A glutamine in a loop of the target, a DUF35 domain-containing protein from Methanobacteriales, lies at the center of the site, where both chains of an antibody Fv meet it. Around it are a strand tryptophan, other nonpolar side chains and several lysines. Nothing here is measured in a laboratory: the structures and the effect of every mutation are computed predictions.

Target sequence: MSQWKEVKREEEQNEKPNFWEPNVVGETLQGTYIDIEEDVGQFKSKLYTIRTSEGEVKVWGSTVLDGLMEKVDLGVEVRITFKGKQPSKSGKNPWKDFKVEYR

Starting Fv: VH: QITLKESGPTLVKPTQTLTLTCTVSGFSLTYHAVHWIRQPPGKALEWLGVILIDDDKYYNAAFMSRLTITKDNSKNQVVLTMNNMDPVDTATYYCARGIDDSPGGFYWGQGTLVTVSS VL: DIQMTQSPSSLSASVGDRVTITCKASQDIIYLLAWYQQKPGKAPKLLIYDASTRHTGVPDRFSGSGYGTDFTFTISSLQPEDIATYFCQQDYSSPFTFGQGTKLEIK

A model of the two together, with the target as the first chain:
């Protein structure tokens, strides 16, 4: 009796090319902060562009990340670290926490 | 189960004010924005505006002089008010909500046809 | 405002055919494009969001692709129940705008 063989698809085909969407605490993106677009999508989000050694990467803004990135000028090198999700004190959806470093 | 249902008059005379109510269930207006979108017969859909969870409002510039969107979180209701109706405003009016996984895509209500004529 | 140009405006095909509809945005919208099916007298039904992600419960014969300005929607094997109007919508910036639609008929 022949065995069934599973056709494996490439896990997480890059259907959103060049986006950084961290889901593991400690994940880090480092590069030059080269662009910001505002009022993108139904949430009116910011969209950051970071130029890395491997190409340009986009990052969706969020409440915490936006507050930190406001303190950083375009053209500087940044290192963004995902710190995990935290419960909302106001009862809103959980929010993502970050650390942003620059030089 | 997420639902949105539009209710209000189906016939409005020119120059009158249209008031439509969107009643939602299966989600909270404290966590989700609601949009209004209309479709004139045989024509493309037109986005009218949105009310965000914090009551900030954004309107399509083509309509903003005549539009007001309000809500009552405790009643699960979002209200569209559109002044100075004209026969060209005849359309099916929908309320809609974004999906959870993306800043794009809409869940739609069933729609209500509003006819503007004498 | 971002203009969405959809092609073709109408299409006639046989059951089992592969159907392709295109949508072009007047500016870069990254992947923020949705596809809807609308049957006469009914509300639109979301099929595809983020250009290529099928919404829950949507049959796998429906697919989408594209990034930037050029987007494609495909029905891999047309079924009788697929008679509808199909249209795209950009989710990039308000006012969110829609294609004029493609009326799909079965021969």
């Amino acid at each position: 009796m022949s065995q069934w063989k599973e056709v494996k698809r490439e896990e997480e085909q890059n259907e959103k090319p060049n986006f950084w969407e961290p889901n593991v605490v400690g994940e880090t993106l480092q590069g030059t902060y080269i662009d910001i677009e505002e009022d993108v999508g139904q949430f009116k989000s910011k969209l950051y562009t970071i130029r890395t050694s491997e190409g340009e990467v986009k990052v969706w803004g969020s409440t915490v990340l936006d507050g930190l990135m406001e303190k950083v000028d375009l053209g500087v090198e940044v290192r963004i670290t995902f710190k995990g999700k935290q419960p909302s004190k106001s009862g809103k959806n959980p929010w993502k926490d970050f650390k942003v470093e620059y030089r | 189960q997420i639902t949105l249902k539009e209710s209000g008059p189906t016939l409005v005379k020119p120059t009158q004010t249209l008031t439509l109510t969107c009643t939602v269930s299966g989600f909270s207006l404290t966590y989700h924005a609601v949009h209004w979108i209309r479709q004139p017969p045989g024509k493309a859909l037109e986005w009218l505006g949105v009310i965000l969870i914090d009551d900030d409002k954004y309107y399509n510039a083509a309509f903003m002089s005549r539009l007001t969107i309000t809500k009552d979180n405790s009643k699960n209701q979002v209200v569209l008010t559109m002044n100075n109706m004209d026969p060209v405003d005849t359309a099916t009016y929908y309320c809609a909500r974004g999906i959870d996984d993306s800043p794009g895509g809409f869940y739609w209500g069933q729609g209500t046809l509003v006819t503007v004529s004498s | 405002d971002i203009q969405m140009t959809q092609s073709p405006s109408s299409l006639s095909a046989s059951v089992g055919d592969r159907v392709t509809i295109t949508c072009k945005a007047s500016q870069d919208i990254i992947y923020l494009l949705a596809w809807y099916q609308q049957k006469p007298g009914k509300a639109p039904k979301l099929l595809i969001y983020d250009a290529s992600t099928r919404h829950t419960g949507v049959p796998d014969r429906f697919s989408g692709s594209g990034y930037g300005t050029d987007f494609t929607f495909t029905i891999s094997s047309l079924q009788p129940e697929d008679i509808a109007t199909y249209f795209c919508q950009q989710d990039y910036s308000s006012p969110f705008t829609f294609g004029q639609g493609t009326k799909l008929e079965i021969k």

Residues are numbered sequentially along each chain shown, not by an antibody numbering scheme. Binder residues are labeled heavy or light. In the starting model, CDR-H3 and CDR-L3 gather around target Gln42, while CDR-L1 covers target Trp60. Each mutant is built on and compared with the reference, the best design up to that point, which is initially the starting Fv.

Heavy Y58R replaces a CDR-H2 tyrosine that rests against target Lys44. The mutation is predicted to be damaging. The mutant has no reliable placement on the target, so its contacts cannot be described, but a reasonable inference is that the positive arginine is repelled by the lysine.

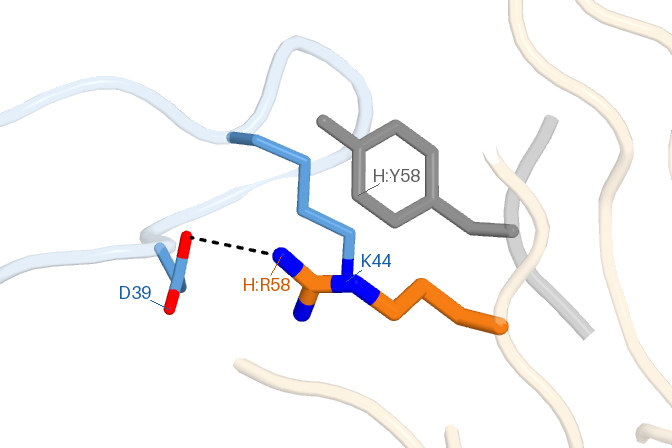
Heavy Y58R is shown with target Asp39 and Lys44, with the old side chain in gray, the new one in orange and target residues in blue. The close-ups each come from a single predicted structure, whose polar contacts are dashed; the text goes by what most predictions agree on, which may be fewer bonds.

Heavy Y58D exchanges the same tyrosine, lying against target Lys44, for aspartate. Predicted affinity increases, and this mutant becomes the reference. The aspartate keeps the packing with Lys44 and adds a salt bridge to it. Elsewhere, heavy His35 loses contact with target Gln42, and light Ser94 loses its hydrogen bond to Lys44. Pairing the lysine with an opposite charge appears to outweigh these losses.

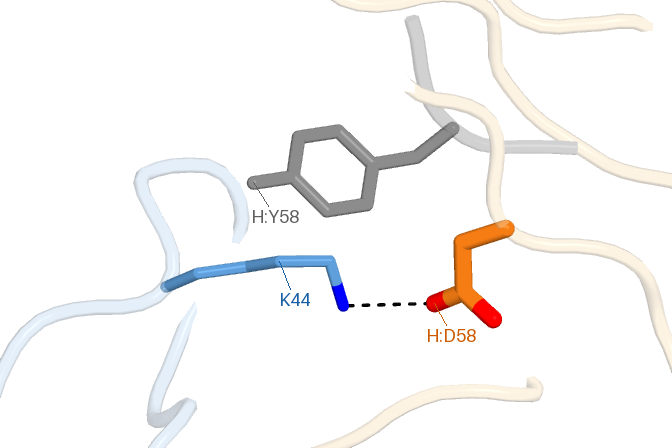
Heavy Y58D is shown with target Lys44.

Light D50A removes a CDR-L2 carboxylate from a residue that both packs against target Lys16 and forms a salt bridge with it. The result is computed to be unfavorable. Alanine makes no consistent contact with the target, and heavy Pro103 also loses its packing against target Phe43. The likely cost is the missing charge pair, which a methyl group cannot replace.

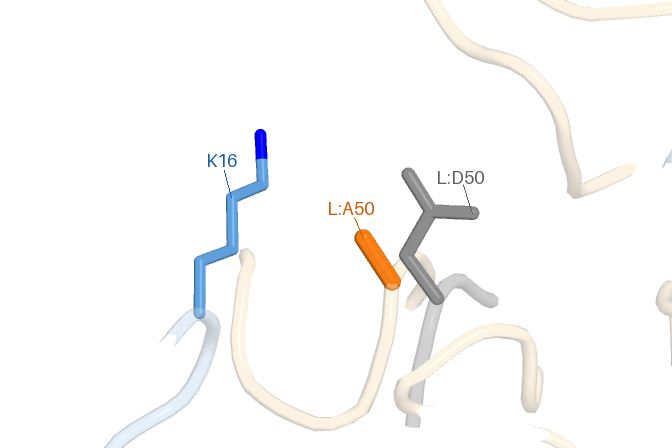
Light D50A is shown beside target Lys16.

Light Y31K puts lysine in place of a CDR-L1 tyrosine that lies against target Lys16 and Phe19 and hydrogen bonds to target Trp60. By the model, this mutant is far less likely to bind, and no dependable complex emerges. Lysine lacks the flat ring and hydroxyl that suit this partly aromatic surface, and its charge may also be unwelcome near Lys16.

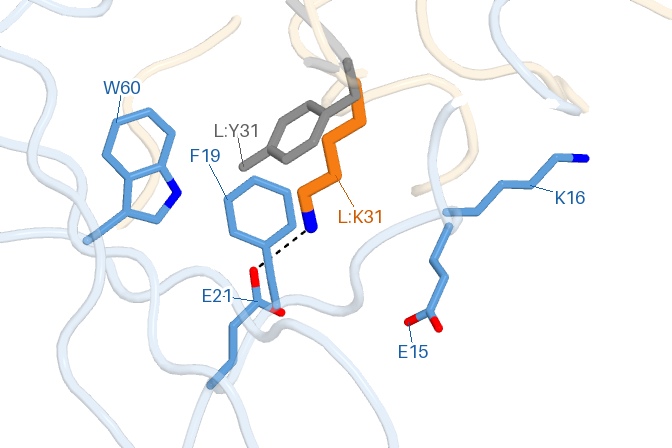
Light Y31K is shown among target Glu15, Lys16, Phe19, Glu21 and Trp60.

Heavy G104E adds an acidic side chain to a CDR-H3 glycine that only grazes target Gln42. Predicted affinity decreases. The glutamate also has little contact with Gln42, but the surrounding interface shifts. Heavy His35 regains its contact with Gln42, heavy Asp101 hydrogen bonds to target Asn93, and light Ser94 again bonds to target Lys44, while heavy Pro103 comes away from target Trp60. These mixed changes do not clearly explain the outcome; the loop may prefer a backbone shape that glycine adopts more easily.

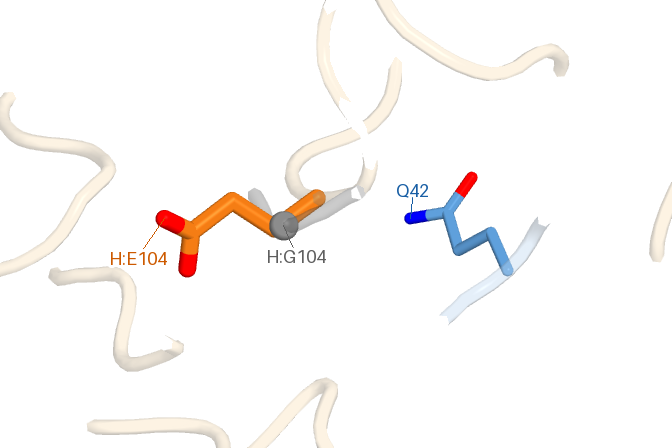
Heavy G104E is shown with target Gln42.

Heavy D58K reverses the charge of the CDR-H2 aspartate that packs and pairs with target Lys44. The mutation is predicted to be severely harmful. The model cannot place this Fv with confidence. An attraction has presumably become a repulsion between lysines, in keeping with the effect of heavy Y58R.

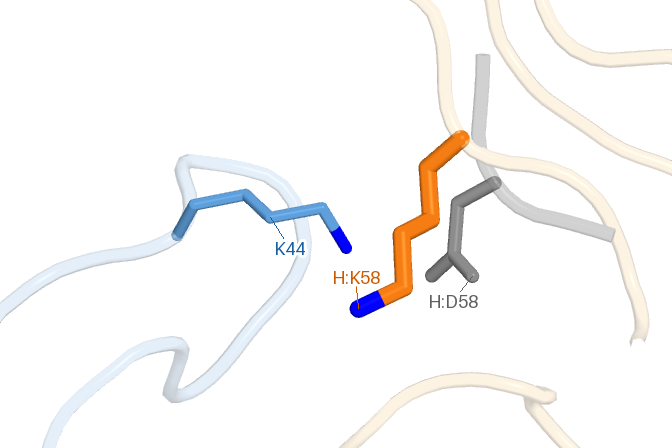
Heavy D58K is shown next to target Lys44.

Light L32G strips the side chain from a CDR-L1 leucine that sits against target Trp60. This is computed to be highly unfavorable, and the binding orientation becomes uncertain. Leucine offers a nonpolar surface to the indole ring, so glycine probably leaves a gap there and may also loosen the loop.

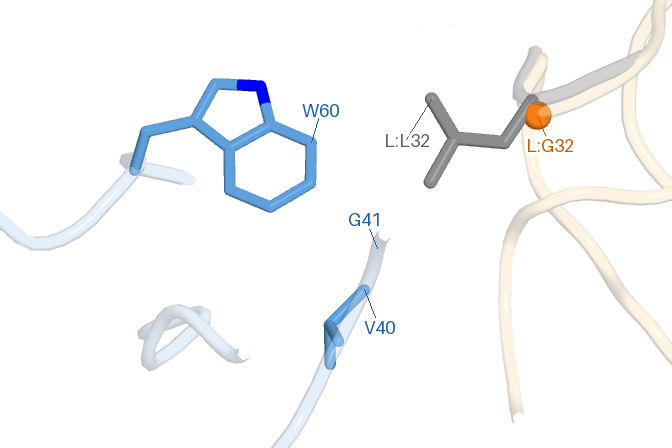
Light L32G, laid onto the pose of the earlier design, is shown with target Val40, Gly41 and Trp60.

Heavy G105A adds a methyl group to the CDR-H3 glycine whose backbone hydrogen bonds to target Gln42. Predicted affinity decreases sharply. No trustworthy structure is available to show why. A backbone bond requires close approach, and even alanine may crowd the glutamine or bend the loop away from the necessary geometry.

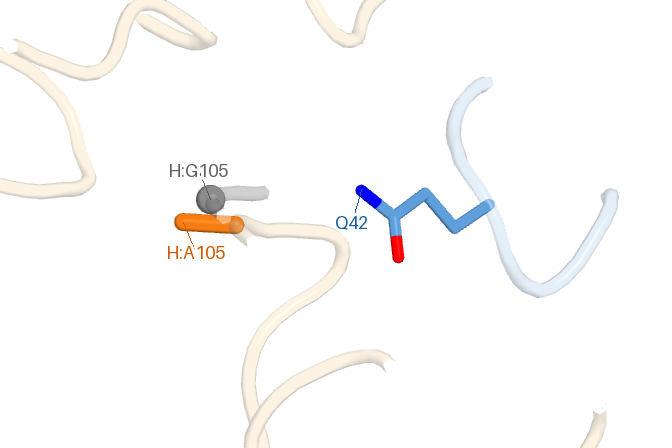
Heavy G105A is shown with target Gln42.

Light Y92L substitutes leucine for a CDR-L3 tyrosine that packs against target Val40 and shares a main-chain hydrogen bond with target Gly41. The change is predicted to be very damaging, and it leaves the complex poorly defined. Although leucine is hydrophobic, its shorter, branched side chain probably cannot reproduce the way the ring covers Val40.

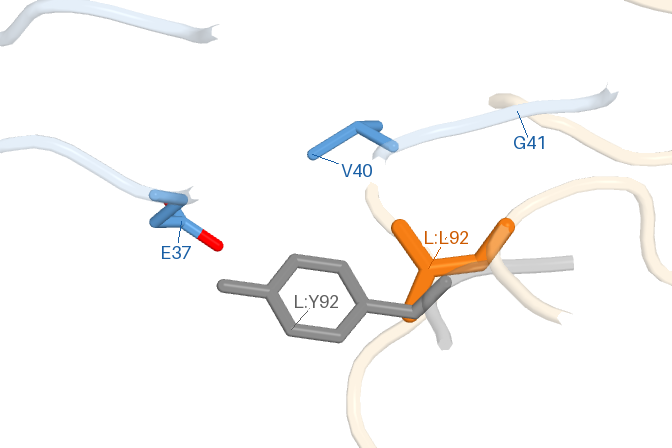
Light Y92L is shown with target Glu37, Val40 and Gly41.

Light Y31Q places a neutral amide at the CDR-L1 position where tyrosine contacts target Lys16 and Phe19 and bonds to target Trp60. The model rates the mutant much less likely to bind and finds no convincing arrangement for it. Glutamine can form hydrogen bonds and carries no positive charge, so the loss of the tyrosine ring is the simplest explanation that covers both this mutant and light Y31K.

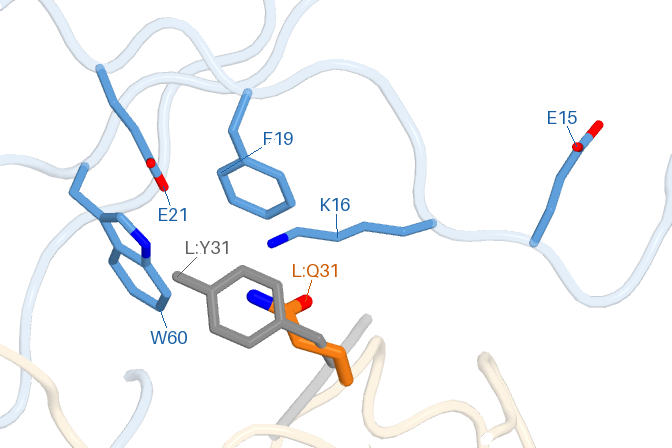
Light Y31Q is shown among target Glu15, Lys16, Phe19, Glu21 and Trp60.

Light Y92S shrinks the CDR-L3 tyrosine that covers target Val40 and bonds through its backbone to target Gly41. The effect is computed to be strongly unfavorable. Serine preserves the backbone bond but no longer packs against Val40. Taken with the leucine result, this suggests that the position depends on the size and shape of its side chain, and that the backbone bond alone is insufficient.

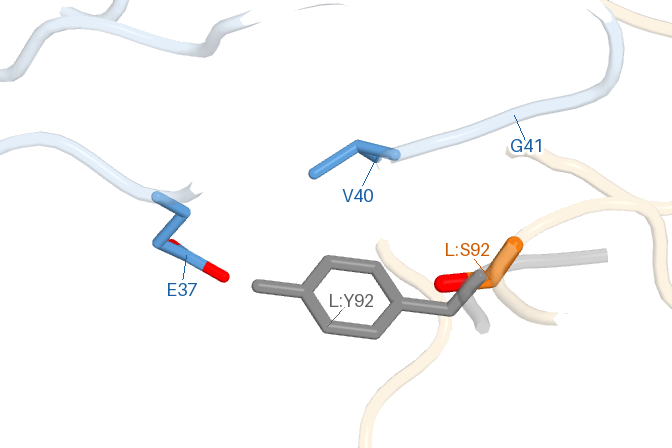
Light Y92S is shown beside target Glu37, Val40 and Gly41.

Heavy Y31D introduces aspartate in CDR-H1, where a tyrosine leans on target Lys92. The mutation is predicted to be advantageous and is carried forward, making heavy Y31D + heavy Y58D the reference. A salt bridge to Lys92 replaces the packing contact. As at heavy position 58, a target lysine seems better served by a carboxylate than by an aromatic neighbor.

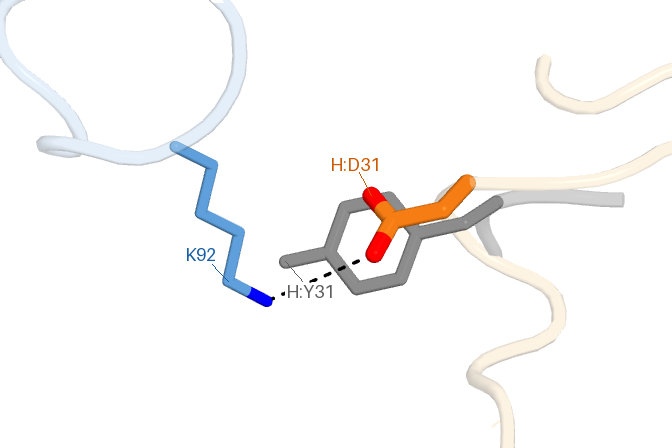
Heavy Y31D is shown with target Lys92.

Light D50E lengthens, by a methylene group, the CDR-L2 acid that packs against and pairs with target Lys16. By the model, this mutant is more likely to bind, and the mutation joins the reference. Glutamate keeps the salt bridge, although the packing contact disappears. The contacts alone do not account for the gain; the longer side chain may let the charges meet with less strain.

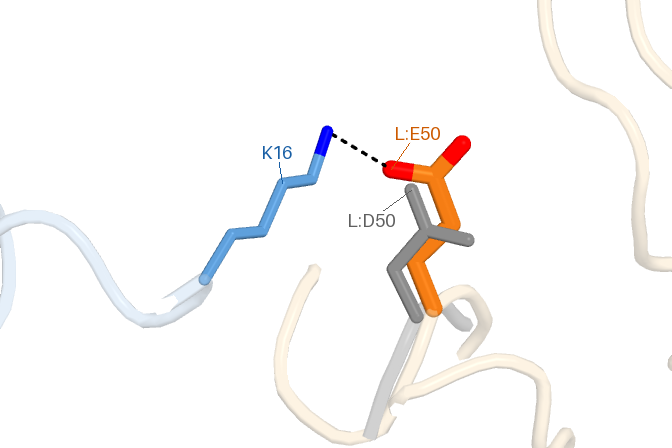
Light D50E is shown next to target Lys16.

Light L32F puts an aromatic ring in place of the CDR-L1 leucine that touches target Trp60. Predicted affinity decreases greatly, and the Fv has no well-supported position on the target. Phenylalanine may be too bulky or rigid for the space beside the tryptophan. Since glycine is also very costly here, the position appears to need a close match in size.

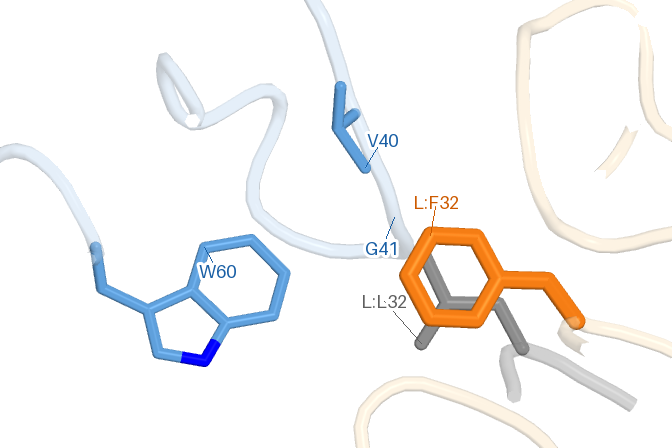
Light L32F is shown with target Val40, Gly41 and Trp60.

Heavy S102I replaces a CDR-H3 serine, in only marginal contact with target Phe43, with isoleucine. This is predicted to be very harmful. The isoleucine merely brushes target Gln42 and Phe43, while the adjacent heavy Pro103 loses its main-chain hydrogen bond with Gln42. Heavy Leu52 and heavy Asp58 also stop packing against target Lys44. The bulky, beta-branched residue probably distorts CDR-H3 and shifts the heavy chain, which would explain how a position with so little direct contact can matter so much.

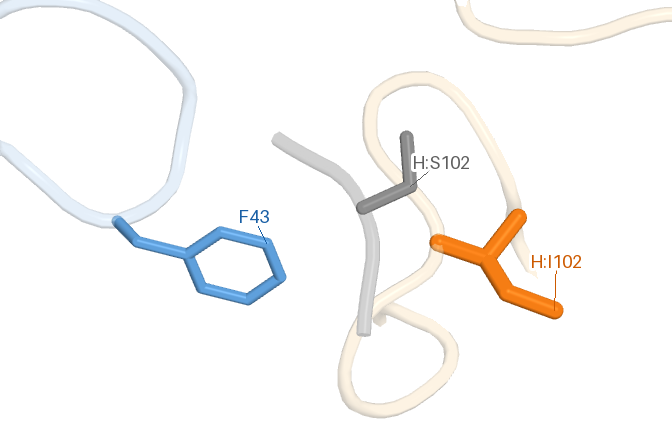
Heavy S102I is shown beside target Phe43.

Heavy D58R substitutes arginine for the CDR-H2 aspartate that lies against target Lys44 and forms a salt bridge with it. The exchange is computed to be highly unfavorable. Arginine forms a salt bridge with target Asp39, and heavy Asp56 now pairs with Lys44, but the arginine still packs against that lysine and holds a positive charge close to it. The new pairings evidently do not compensate. Across the residues tried here, acid ranks above tyrosine and the basic residues fare poorly, as expected if the charge of Lys44 governs the position.

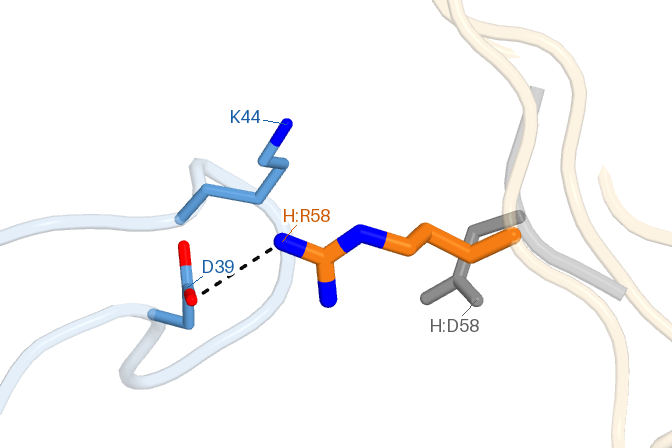
Heavy D58R is shown with target Asp39 and Lys44.

Light Y92W enlarges the CDR-L3 aromatic residue that contacts target Val40 and bonds to the backbone of target Gly41. The mutant is less likely to bind, by the model. Tryptophan keeps both interactions and extends its packing to target Glu37 and Leu47, but the neighboring light Asp91 loses its hydrogen bond to target Gln42. The larger ring may displace the loop, gaining peripheral contact at the expense of a more valuable central bond.

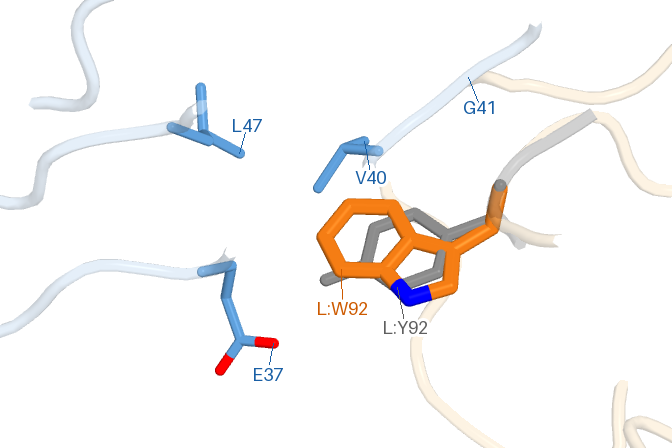
Light Y92W is shown among target Glu37, Val40, Gly41 and Leu47.

The best design overall is heavy Y31D + heavy Y58D + light D50E. Its predicted affinity is much higher than that of the starting Fv, although confidence in its modelled interface is moderate.

Final Fv: VH: QITLKESGPTLVKPTQTLTLTCTVSGFSLTDHAVHWIRQPPGKALEWLGVILIDDDKDYNAAFMSRLTITKDNSKNQVVLTMNNMDPVDTATYYCARGIDDSPGGFYWGQGTLVTVSS VL: DIQMTQSPSSLSASVGDRVTITCKASQDIIYLLAWYQQKPGKAPKLLIYEASTRHTGVPDRFSGSGYGTDFTFTISSLQPEDIATYFCQQDYSSPFTFGQGTKLEIK

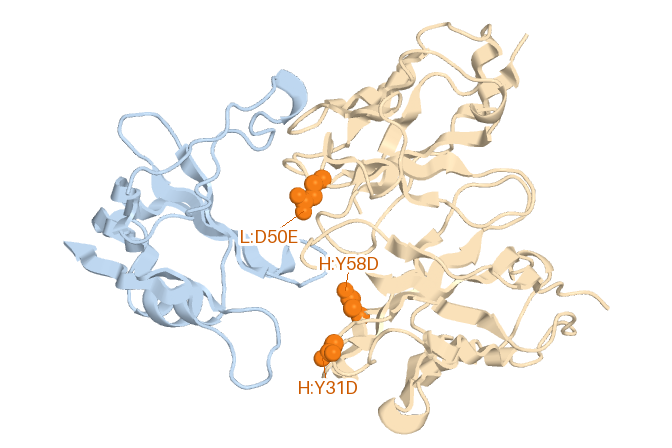
The whole final complex is shown with the target in pale blue, the binder in pale orange and the side chains that differ from the start as orange spheres.

For this target, the predictions favor a closely fitted core flanked by acidic residues. At the center, target Gln42 is held by the backbones of heavy Pro103 and heavy Gly105, a hydrogen bond from light Asp91, and the rings of heavy Phe106 and light Phe96. This arrangement does best with small CDR-H3 residues: serine at heavy 102 and glycine at heavy 104 and 105. The nonpolar surfaces favor tyrosine at light 31 against target Phe19 and Trp60, a medium-sized leucine at light 32 against Trp60, and tyrosine at light 92 over target Val40.

Around that core, the predictions favor carboxylates facing the target's lysines: heavy Asp31 for Lys92, heavy Asp58 for Lys44 and light Glu50 for Lys16. They disfavor positive charge at heavy 58, loss of the acid at light 50, removal of the rings at light 31 and 92, loss of the side chain at light 32, and extra bulk at light 32, light 92 or the small CDR-H3 positions, even where it brings new contacts.